# Binder notes: DUF6933 domain-containing protein

The target is the DUF6933 domain-containing protein from Desulfovibrionaceae.

Target sequence: MPYIGCTKKLLNELKVNDCAEQSDFRGLRGWHGNTFRLYRSKAVLLVNDQTRFAIFIPRLVKKDFSNFDPIFRDRFKEALEWTNADAGLVAKALLQCGGCTYGKTHNRSVLGTMNDMKQAIEHILWYKFDRLPKTPEEIRYVTMHLNKTPYQGKDLNKYVFAAVNMRQMLTEL

Starting binder, the first parent: MSEIERRFRRRFRERLEEIDEVYEEAMRIKREKGLEAALKYAFRVLYEEISAASYKGFPYVKYLITGDEGDLKKFEEVLRF

Co-folded model of the target and the binder:
């Protein structure tokens, strides 16, 4: 079951009163999330703690935050498919995503990555479209840029893309 | 050379030629078409053509193009992490 370490703004949007508590953030259990405005519309960015895999969700309205679990699951499925993960791997991942818990943030490194990704989203939307993305293909364009950002892997001094990290992690579940 | 510039060049030494080329082209565009066009060019190349690791230096390159002290401050924050 995914735990989403939410910024204060995201907790407020989700109307979380009783923050969940968790001690194991490995694999698909650990995520961080924030919310911000893009062109006067609400968006959410979710990042997996271990892999730095990103899910970018634009065009959210207040109602979407009251039922966010299926939105997380659907957008994660879509983001995985954009990496050309095989259907069996996607199904295996989604079996672990039946519902989400929401609590406080706990990882400054992931939050730093999310801030960099938010800035990238803002700049990319500005220079490419100068508006919100209108189609799944345009959302894919932004999201896959985030997931092709190199991060240091297990080997020292080696960077590995978040999309590769996620697929590798899923093979090991 | 300032300490900030020295740290920028040390941290991004593997990309300096590419970054310098982006900066010079951005400044040419700025002179001919204005600041907005220059920044759009620089953002696209830094995010899409130069490795994502170099975009951590992006606030410094933006500062060089804009002269805005806010961008320099953002890069100083990058240097702390």
């Amino acid at each position: 079951m995914p735990y989403i370490g939410c910024t204060k703004k995201l907790l407020n949007e989700l109307k979380v009163n009783d923050c969940a508590e968790q001690s194991d953030f490995r694999g698909l259990r650990g995520w961080h999330g924030n919310t911000f405005r893009l062109y006067r519309s609400k968006a959410v960015l979710l990042v997996n703690d271990q892999t730095r895999f990103a899910i970018f969700i634009p065009r959210l309205v207040k109602k979407d935050f009251s039922n966010f679990d299926p939105i997380f699951r659907d957008r994660f499925k879509e983001a995985l498919e954009w990496t050309n993960a095989d259907a069996g791997l996607v199904a295996k991942a989604l079996l672990q995503c039946g519902g989400c818990t929401y609590g406080k943030t706990h990882n400054r490194s992931v939050l730093g990555t999310m801030n960099d990704m938010k800035q990238a989203i803002e700049h990319i939307l500005w220079y490419k479209f100068d508006r919100l993305p209108k189609t799944p293909e345009e959302i894919r364009y932004v999201t896959m840029h985030l997931n092709k950002t190199p991060y240091q892997g297990k080997d020292l001094n080696k960077y590995v893309f978040a999309a590769v990290n996620m697929r590798q992690m899923l093979t090991e579940l | 050379m300032s300490e900030i510039e020295r740290r920028f060049r040390r941290r991004f030494r593997e990309r300096l030629e590419e970054i310098d080329e982006v900066y010079e082209e951005a400044m040419r565009i700025k002179r001919e078409k204005g600041l907005e066009a220059a920044l759009k060019y620089a953002f696209r190349v830094l995010y899409e053509e130069i490795s994502a690791a170099s975009y951590k230096g992006f606030p410094y390159v933006k500062y060089l193009i804009t002269g805005d002290e806010g961008d320099l401050k953002k890069f100083e924050e990058v240097l702390r992490f």

Both the complex structures and the verdicts on binding below were computed, not measured.

## Helix 4 and the loops around it

The first mutant was Ser51Ile/Pro59Tyr/Phe81Tyr, with edits in a loop, in helix 4 and in the C-terminal loop of the binder. It was strongly disfavored by the calculation, and the parent stayed. In the parent, Ser51 and Pro59 had no steady contact with the target, and Phe81 only grazed target Arg108. The mutant gave no reliable pose, so the contacts don't explain the loss, and the three edits can't be separated.

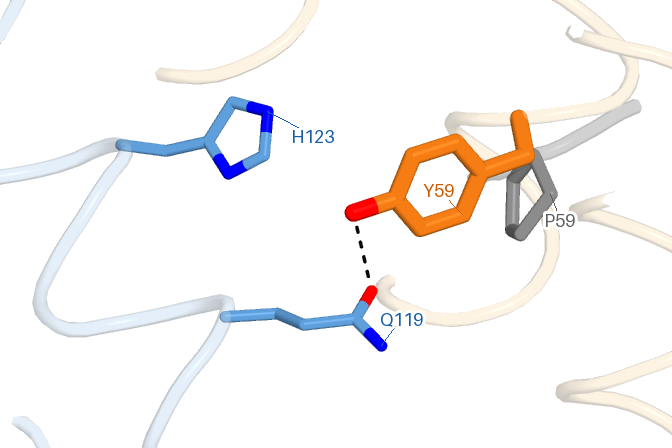
Close-up of Pro59Tyr, with the old side chain in gray, the new one in orange and target residues Gln119 and His123 in blue. The close-ups each come from a single predicted structure, whose polar contacts are dashed; only those that persist from model to model count as bonds in the text.

## The face of helix 3

Next came Phe43Val/Arg44Trp/Tyr47Trp/Glu48Asn, all on binder helix 3. Predicted affinity fell sharply, and the edits were dropped. Phe43 had lain against target His123, Trp126 and Tyr127, and Arg44 against Tyr127. Tyr47 had hydrogen-bonded to His123, and Glu48 to Tyr127 and Tyr141. No dependable pose replaced these contacts. One possible reason is that asparagine lacks glutamate's charge, but four edits came at once.

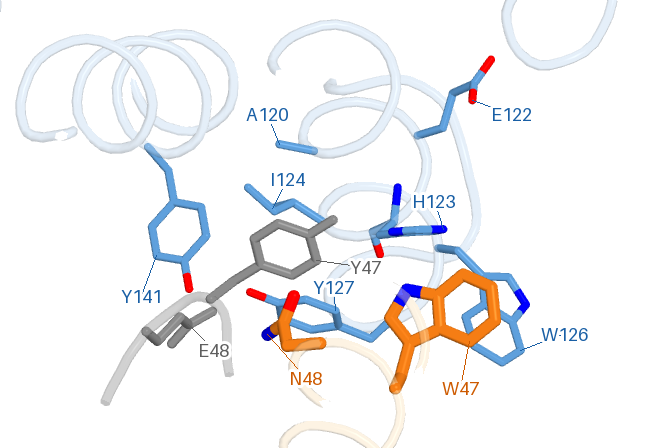
Close-up of Tyr47Trp and Glu48Asn, the mutant laid onto the parent's pose, with target residues Ala120, Glu122, His123, Ile124, Trp126, Tyr127 and Tyr141.

Arg44Asn/Glu48Asp/Ala52Leu/Phe81Pro combined two helix 3 edits with two in loops. The calculation put it far below the parent, which was kept. Arg44 and Glu48 had both worked on target Tyr127, while Ala52 touched target Thr149. Aspartate keeps the negative charge of glutamate but is shorter, so it may not have reached the same partners. With the pose lost, that remains a guess.

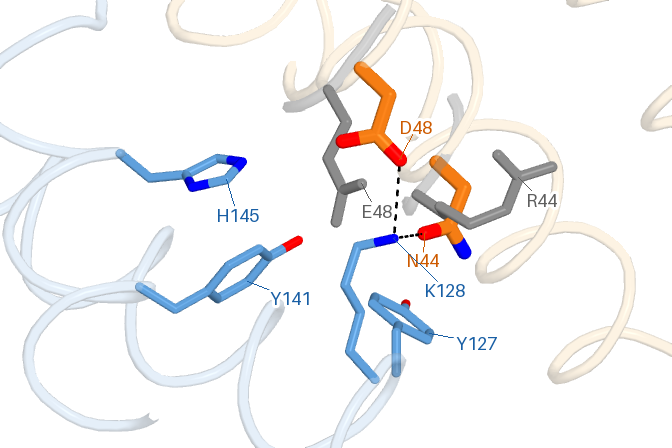
Close-up of Glu48Asp and Arg44Asn, with target residues Tyr127, Lys128, Tyr141 and His145.

In Glu36Leu/Lys40Arg/Phe43Met/Arg44Met, every edit was again on helix 3. This mutant was inferior by the score, though less drastically than the ones before it, and the parent was retained. Glu36 had rested on target Trp126 with its negative charge near that of Asp130, and Lys40 had covered Trp126 and Tyr127. Removing the like charge might have been expected to help, yet no trustworthy pose emerged. The contacts don't say which edit did the harm.

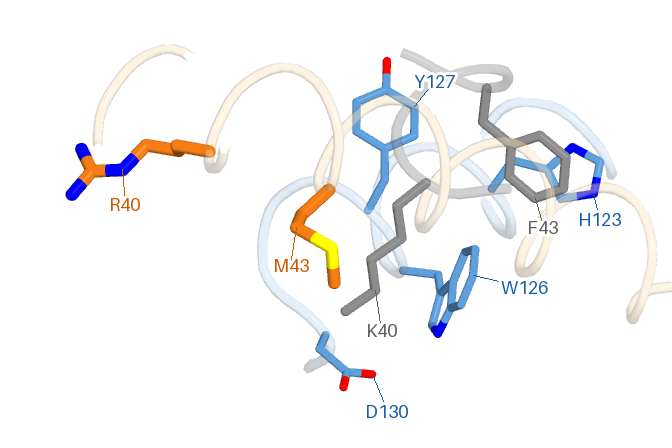
Close-up of Phe43Met and Lys40Arg, the mutant laid onto the parent's pose, with target residues His123, Trp126, Tyr127 and Asp130.

## Helices 3 and 4 together

Glu14Asp/Phe43Ala/Tyr55Leu/Pro59Tyr changed a loop, helix 3 and two positions on helix 4. It was predicted to bind much more tightly and became the new parent. The binder shifted on the target. Ala43 kept only Tyr127 of its predecessor's contacts, Leu55 touched Asp116 and Gln119, and Tyr59 hydrogen-bonded to Gln119 and lay against His123. Elsewhere, Lys40 gained a salt bridge with Asp130 and Arg11 a hydrogen bond to Gln152, while Lys56 lost its salt bridge with Asp116. The smaller alanine may have given the helix room to resettle, but the gain belongs to the set.

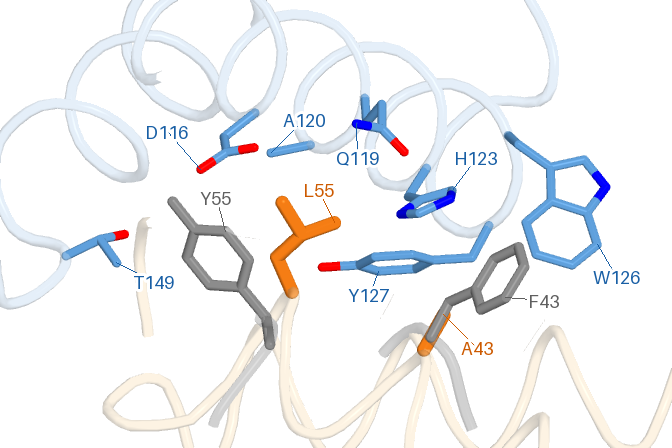
Close-up of Tyr55Leu and Phe43Ala, with target residues Asp116, Gln119, Ala120, His123, Trp126, Tyr127 and Thr149.

Glu48Tyr was a single edit on helix 3. It brought a large predicted loss and was not carried forward. In the new parent, Glu48 formed a salt bridge with target Lys128, hydrogen-bonded to Tyr141 and touched Tyr127. Tyrosine is bulkier and carries no negative charge to pair with the lysine, which probably contributed. The mutant had no reliable pose.

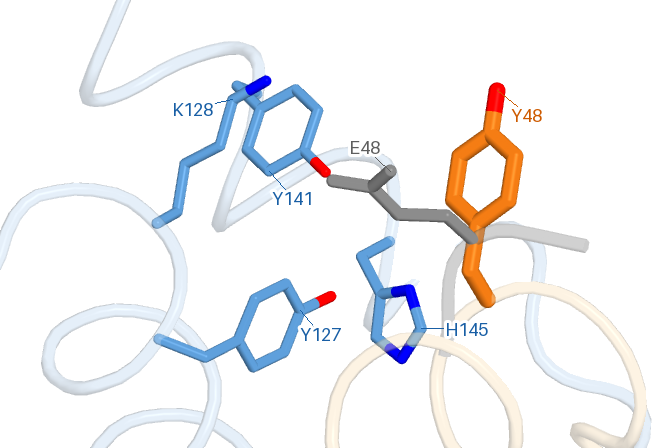
Close-up of Glu48Tyr, with target residues Tyr127, Lys128, Tyr141 and His145.

Lys40Gln/Arg44Asn/Phe81Leu took in two helix 3 positions and the C-terminal loop. The calculation rejected it by a wide margin, leaving the parent in place. Lys40 had bridged to target Asp130 and covered Trp126 and Tyr127, Arg44 had touched Tyr127, and Phe81 had brushed Thr149, Pro150 and Gln152. Both helix edits removed a positive charge, a plausible cost beside Asp130, though the pose was lost and the edits weren't tested apart.

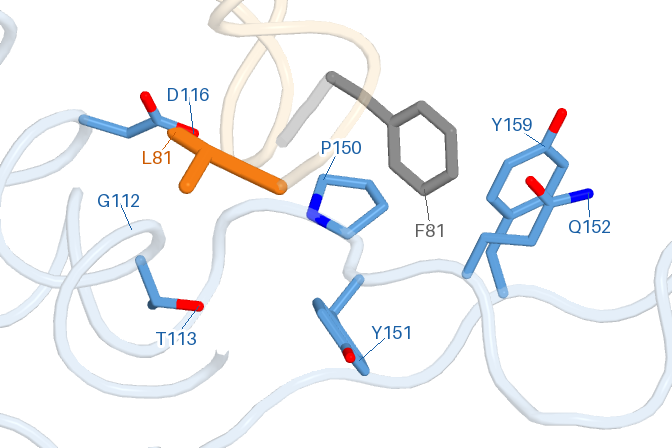
Close-up of Phe81Leu, the mutant laid onto the parent's pose, with target residues Gly112, Thr113, Asp116, Pro150, Tyr151, Gln152 and Tyr159.

Leu39Phe/Lys40Arg/Ala52Gly/Phe58Leu spanned helix 3, a loop and helix 4. By the score it was level with the parent, so it was not adopted. Arg40 exchanged the salt bridge with Asp130 for a hydrogen bond to the backbone of target Trp126. Phe39 still only skimmed Trp126, and Leu58 stayed against His123. As the pose shifted, Ser51 reached Pro150, but Arg11 and Tyr59 lost their hydrogen bonds. Gains and losses may simply have cancelled.

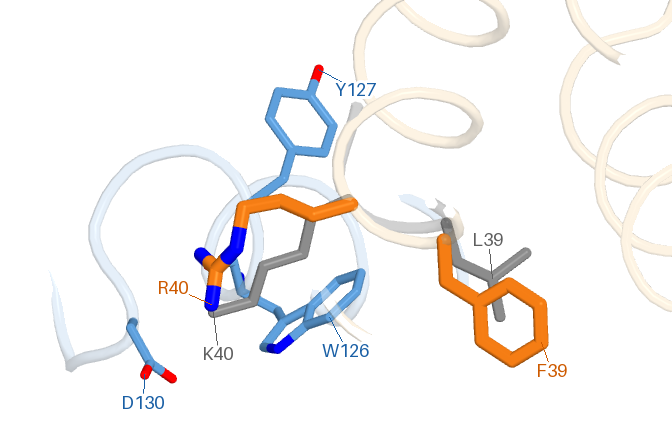
Close-up of Lys40Arg and Leu39Phe, with target residues Trp126, Tyr127 and Asp130.

## The C-terminal loop and the center of helix 3

Phe81Tyr was tested alone in the C-terminal loop. It was favored by the calculation, a plain gain, and became the parent. Tyr81 itself touched less than Phe81 had, only grazing target Gln152. The changes lay elsewhere in a shifted pose: new hydrogen bonds from Glu36 to Trp126, Tyr59 to His123 and Lys74 to Gln119. Why this edit should bring them about is not clear from the contacts.

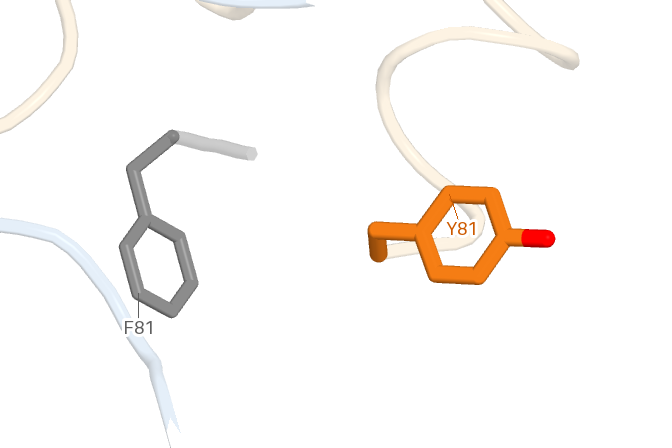
Close-up of Phe81Tyr, the old binder laid onto the new pose, with no target residue close enough to be drawn.

Asp14Glu/Tyr47Phe/Leu55Tyr/Tyr81Phe put edits in two loops, helix 3 and helix 4. Predicted affinity dropped heavily, and the parent was unchanged. Tyr47 had sat among target Ala120, His123, Tyr127 and His145 and hydrogen-bonded to His123. Phenylalanine has no hydroxyl, so that bond could not be kept, a likely part of the loss. Three other edits, including the reversal of Phe81Tyr, share the blame.

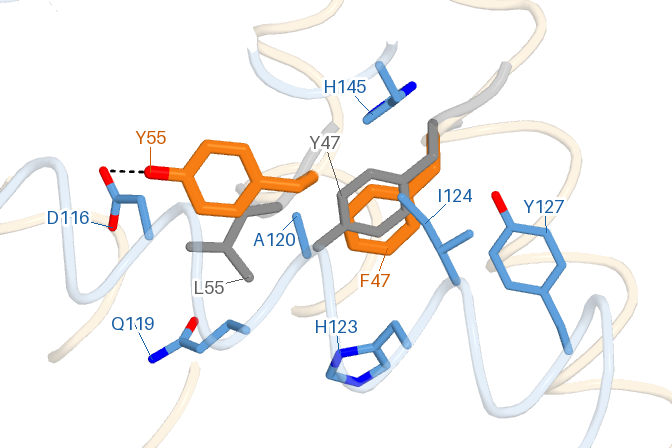
Close-up of Tyr47Phe and Leu55Tyr, with target residues Asp116, Gln119, Ala120, His123, Ile124, Tyr127 and His145.

With Arg11Tyr/Lys40Arg/Ala43Leu, helix 1 was edited along with two helix 3 positions. The mutant was far inferior by the score and was set aside. Arg11 had only brushed target Gln152, Lys40 had held Asp130, and Ala43 had touched Tyr127. Leucine is larger than alanine and may have crowded the helix against the target, but without a dependable pose this can't be checked.

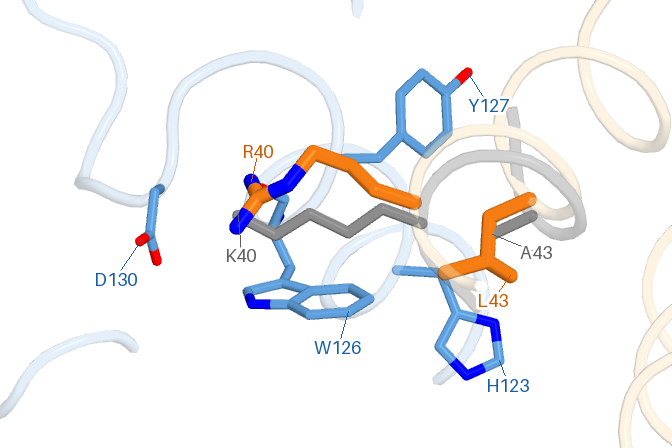
Close-up of Lys40Arg and Ala43Leu, with target residues His123, Trp126, Tyr127 and Asp130.

Tyr47Pro was a single edit in the middle of helix 3. It was predicted to bind far more weakly, and the parent remained. The edit removed the aromatic ring and the hydrogen bond to target His123. Proline also tends to break helices, so the damage probably went beyond one side chain. No confident placement was found.

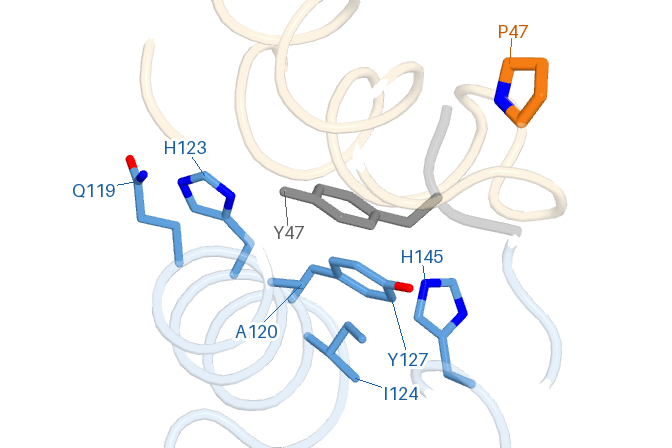
Close-up of Tyr47Pro, the mutant laid onto the parent's pose, with target residues Gln119, Ala120, His123, Ile124, Tyr127 and His145.

## Position 40 and helix 4

Lys40Arg/Tyr59Leu/Ile65Val paired a helix 3 edit with two on helix 4. It was superior by the score, a plain gain, and became the parent. Arg40 hydrogen-bonded to the backbone of target Trp126 and still covered Trp126 and Tyr127, though the salt bridge with Asp130 was gone. Leu59 gave up Tyr59's hydrogen bond and only skimmed Gln119 and His123, and position 65 touched nothing steadily. Glu48 regained its salt bridge with Lys128, and Glu36 no longer sat near the like charge of Asp130. Easing that repulsion may have helped, but the edits were not separated.

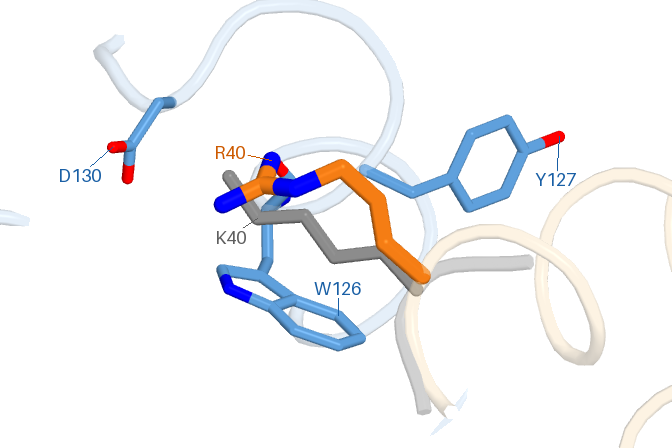
Close-up of Lys40Arg, with target residues Trp126, Tyr127 and Asp130.

Arg40Gln/Phe58Tyr/Tyr81Lys touched helix 3, helix 4 and the C-terminal loop. The calculation disfavored it strongly, and none of it was kept. Yet Gln40 preserved the listed contacts of Arg40, and Tyr58 still lay against target His123. Lys81 lost the light touch on Gln152, and Glu48 lost its salt bridge with Lys128. These changes look too small to account for so large a drop.

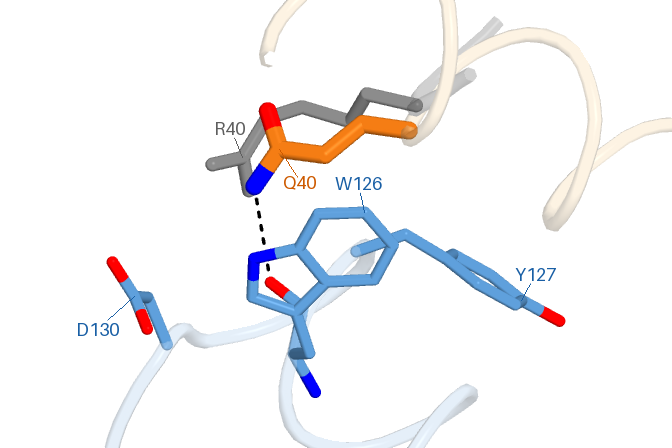
Close-up of Arg40Gln, with target residues Trp126, Tyr127 and Asp130.

## The helix 3 core and its borders

Leu39Phe/Tyr47Glu/Leu55Asp/Tyr81Val covered helix 3, helix 4 and the C-terminal loop. A large predicted loss followed, and the parent stood. Tyr47 had been nested among target Ala120, His123, Ile124, Tyr127 and His145, and Leu55 had met Asp116 and Gln119. Aspartate at 55 would bring a negative charge toward Asp116, an expected penalty, though its share is unknown because the pose failed.

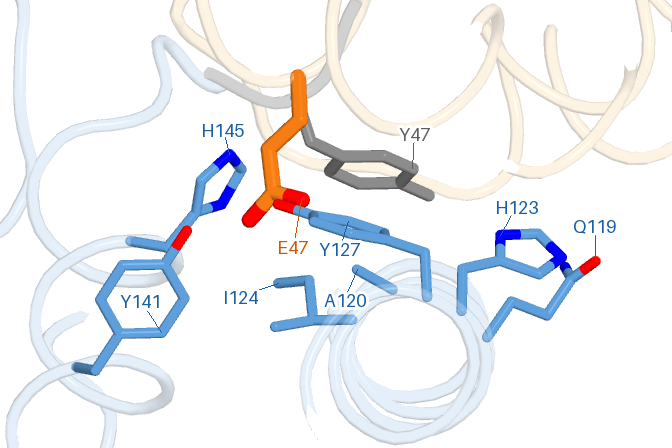
Close-up of Tyr47Glu, the mutant laid onto the parent's pose, with target residues Gln119, Ala120, His123, Ile124, Tyr127, Tyr141 and His145.

Leu39Lys/Ala43Gln/Arg44Lys/Ala52Arg made three edits on helix 3 and one in a loop. Its predicted affinity was much lower, so the parent was kept. Ala43 and Arg44 had both rested on target Tyr127, while Leu39 and Ala52 barely met Trp126 and Pro150. Longer, polar side chains at 39 and 43 may suit these aromatic surroundings poorly. No pose was reliable enough to show it.

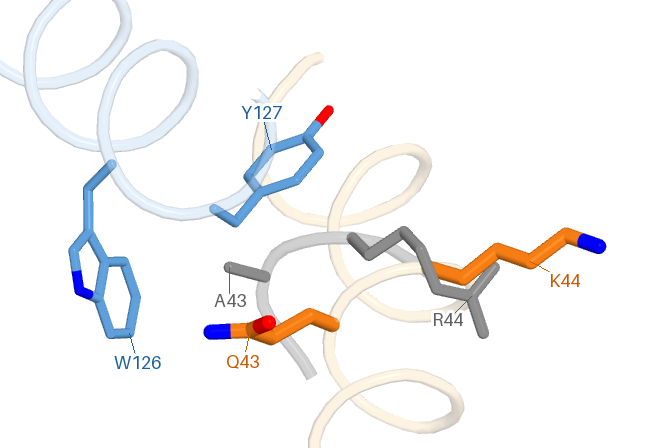
Close-up of Ala43Gln and Arg44Lys, the mutant laid onto the parent's pose, with target residues Trp126 and Tyr127.

Glu48Gly was a lone edit on helix 3. It was predicted to bind much more weakly and was discarded. Here the contacts are informative: the hydrogen bonds to target Tyr127 and Tyr141 and the salt bridge with Lys128 all vanished, leaving a faint touch on the two tyrosines. Glycine has no side chain to make them, the likeliest reason for the fall, and Ala43's new contact with Trp126 did not make up for it.

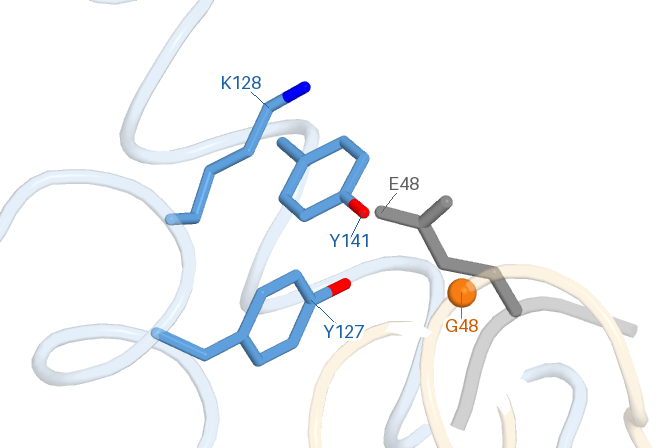
Close-up of Glu48Gly, with target residues Tyr127, Lys128 and Tyr141.

Tyr47Ile/Glu48Leu/Phe58Met/Leu59Phe replaced two neighbors on helix 3 and two on helix 4. It was heavily disfavored by the calculation, and the parent was not replaced. Isoleucine and leucine cannot supply the hydrogen bonds and charge that Tyr47 and Glu48 had offered target His123, Tyr127, Lys128 and Tyr141. That probably mattered, but the helix 4 edits came along and no sound pose was found.

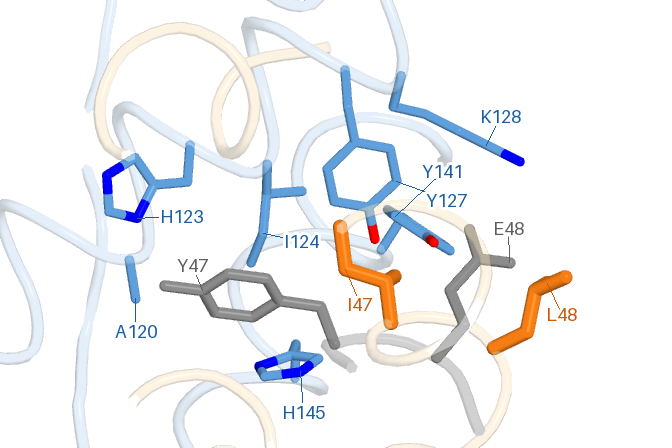
Close-up of Tyr47Ile and Glu48Leu, the mutant laid onto the parent's pose, with target residues Ala120, His123, Ile124, Tyr127, Lys128, Tyr141 and His145.

## The complete interface

The best design overall was the Lys40Arg/Tyr59Leu/Ile65Val mutant, which also carried Glu14Asp, Phe43Ala, Tyr55Leu and Phe81Tyr. It was predicted to bind far more tightly than the starting design.

Final binder: MSEIERRFRRRFRDRLEEIDEVYEEAMRIKREKGLEAALRYAARVLYEEISAASLKGFLYVKYLVTGDEGDLKKFEEVLRY

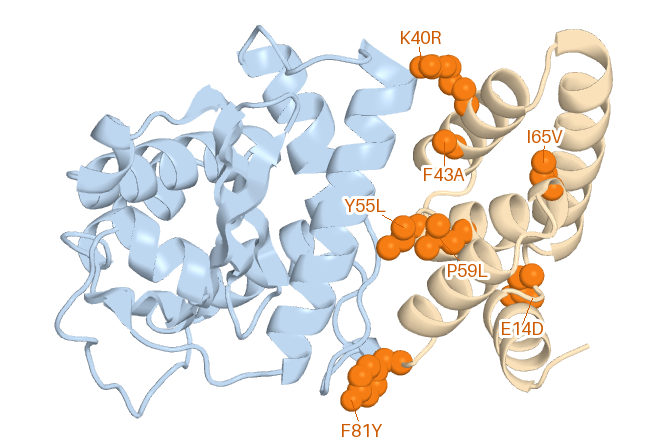
The whole final complex, with the target in pale blue, the binder in pale orange and the side chains that differ from the start as orange spheres.

## What this target wants from a binder

The predictions favor a binder whose helix 3 lies along target His123, Trp126 and Tyr127, with helix 4 beside Asp116, Gln119 and His123.

Position 48 has the clearest case. It wants glutamate, whose negative charge suits Lys128 and whose hydrogen bonds reach Tyr127 and Tyr141. Tyrosine and glycine each failed alone, and asparagine, aspartate and leucine failed in company.

Position 47 favors tyrosine, an aromatic ring with a hydroxyl for His123. Proline failed alone; tryptophan, phenylalanine, glutamate and isoleucine failed only within groups.

Position 43 seems to want something small: alanine came in with a large predicted gain, while valine, methionine, leucine and glutamine all sat in losing sets. Arginine at 44 lies on Tyr127, and no set that replaced it did well, though it was never tested alone.

At position 40, a long, positively charged side chain is the safer choice. Arginine appeared in winning, neutral and losing sets, so its value depends on its company; glutamine appeared only in losing ones. Leucine at 55 fits beside Asp116 and Gln119, where an added negative charge is best avoided.

The edges are less certain. Leucine at 59 and tyrosine at 81 belong to the best design, but their own contacts are light and explain little of the predicted gain.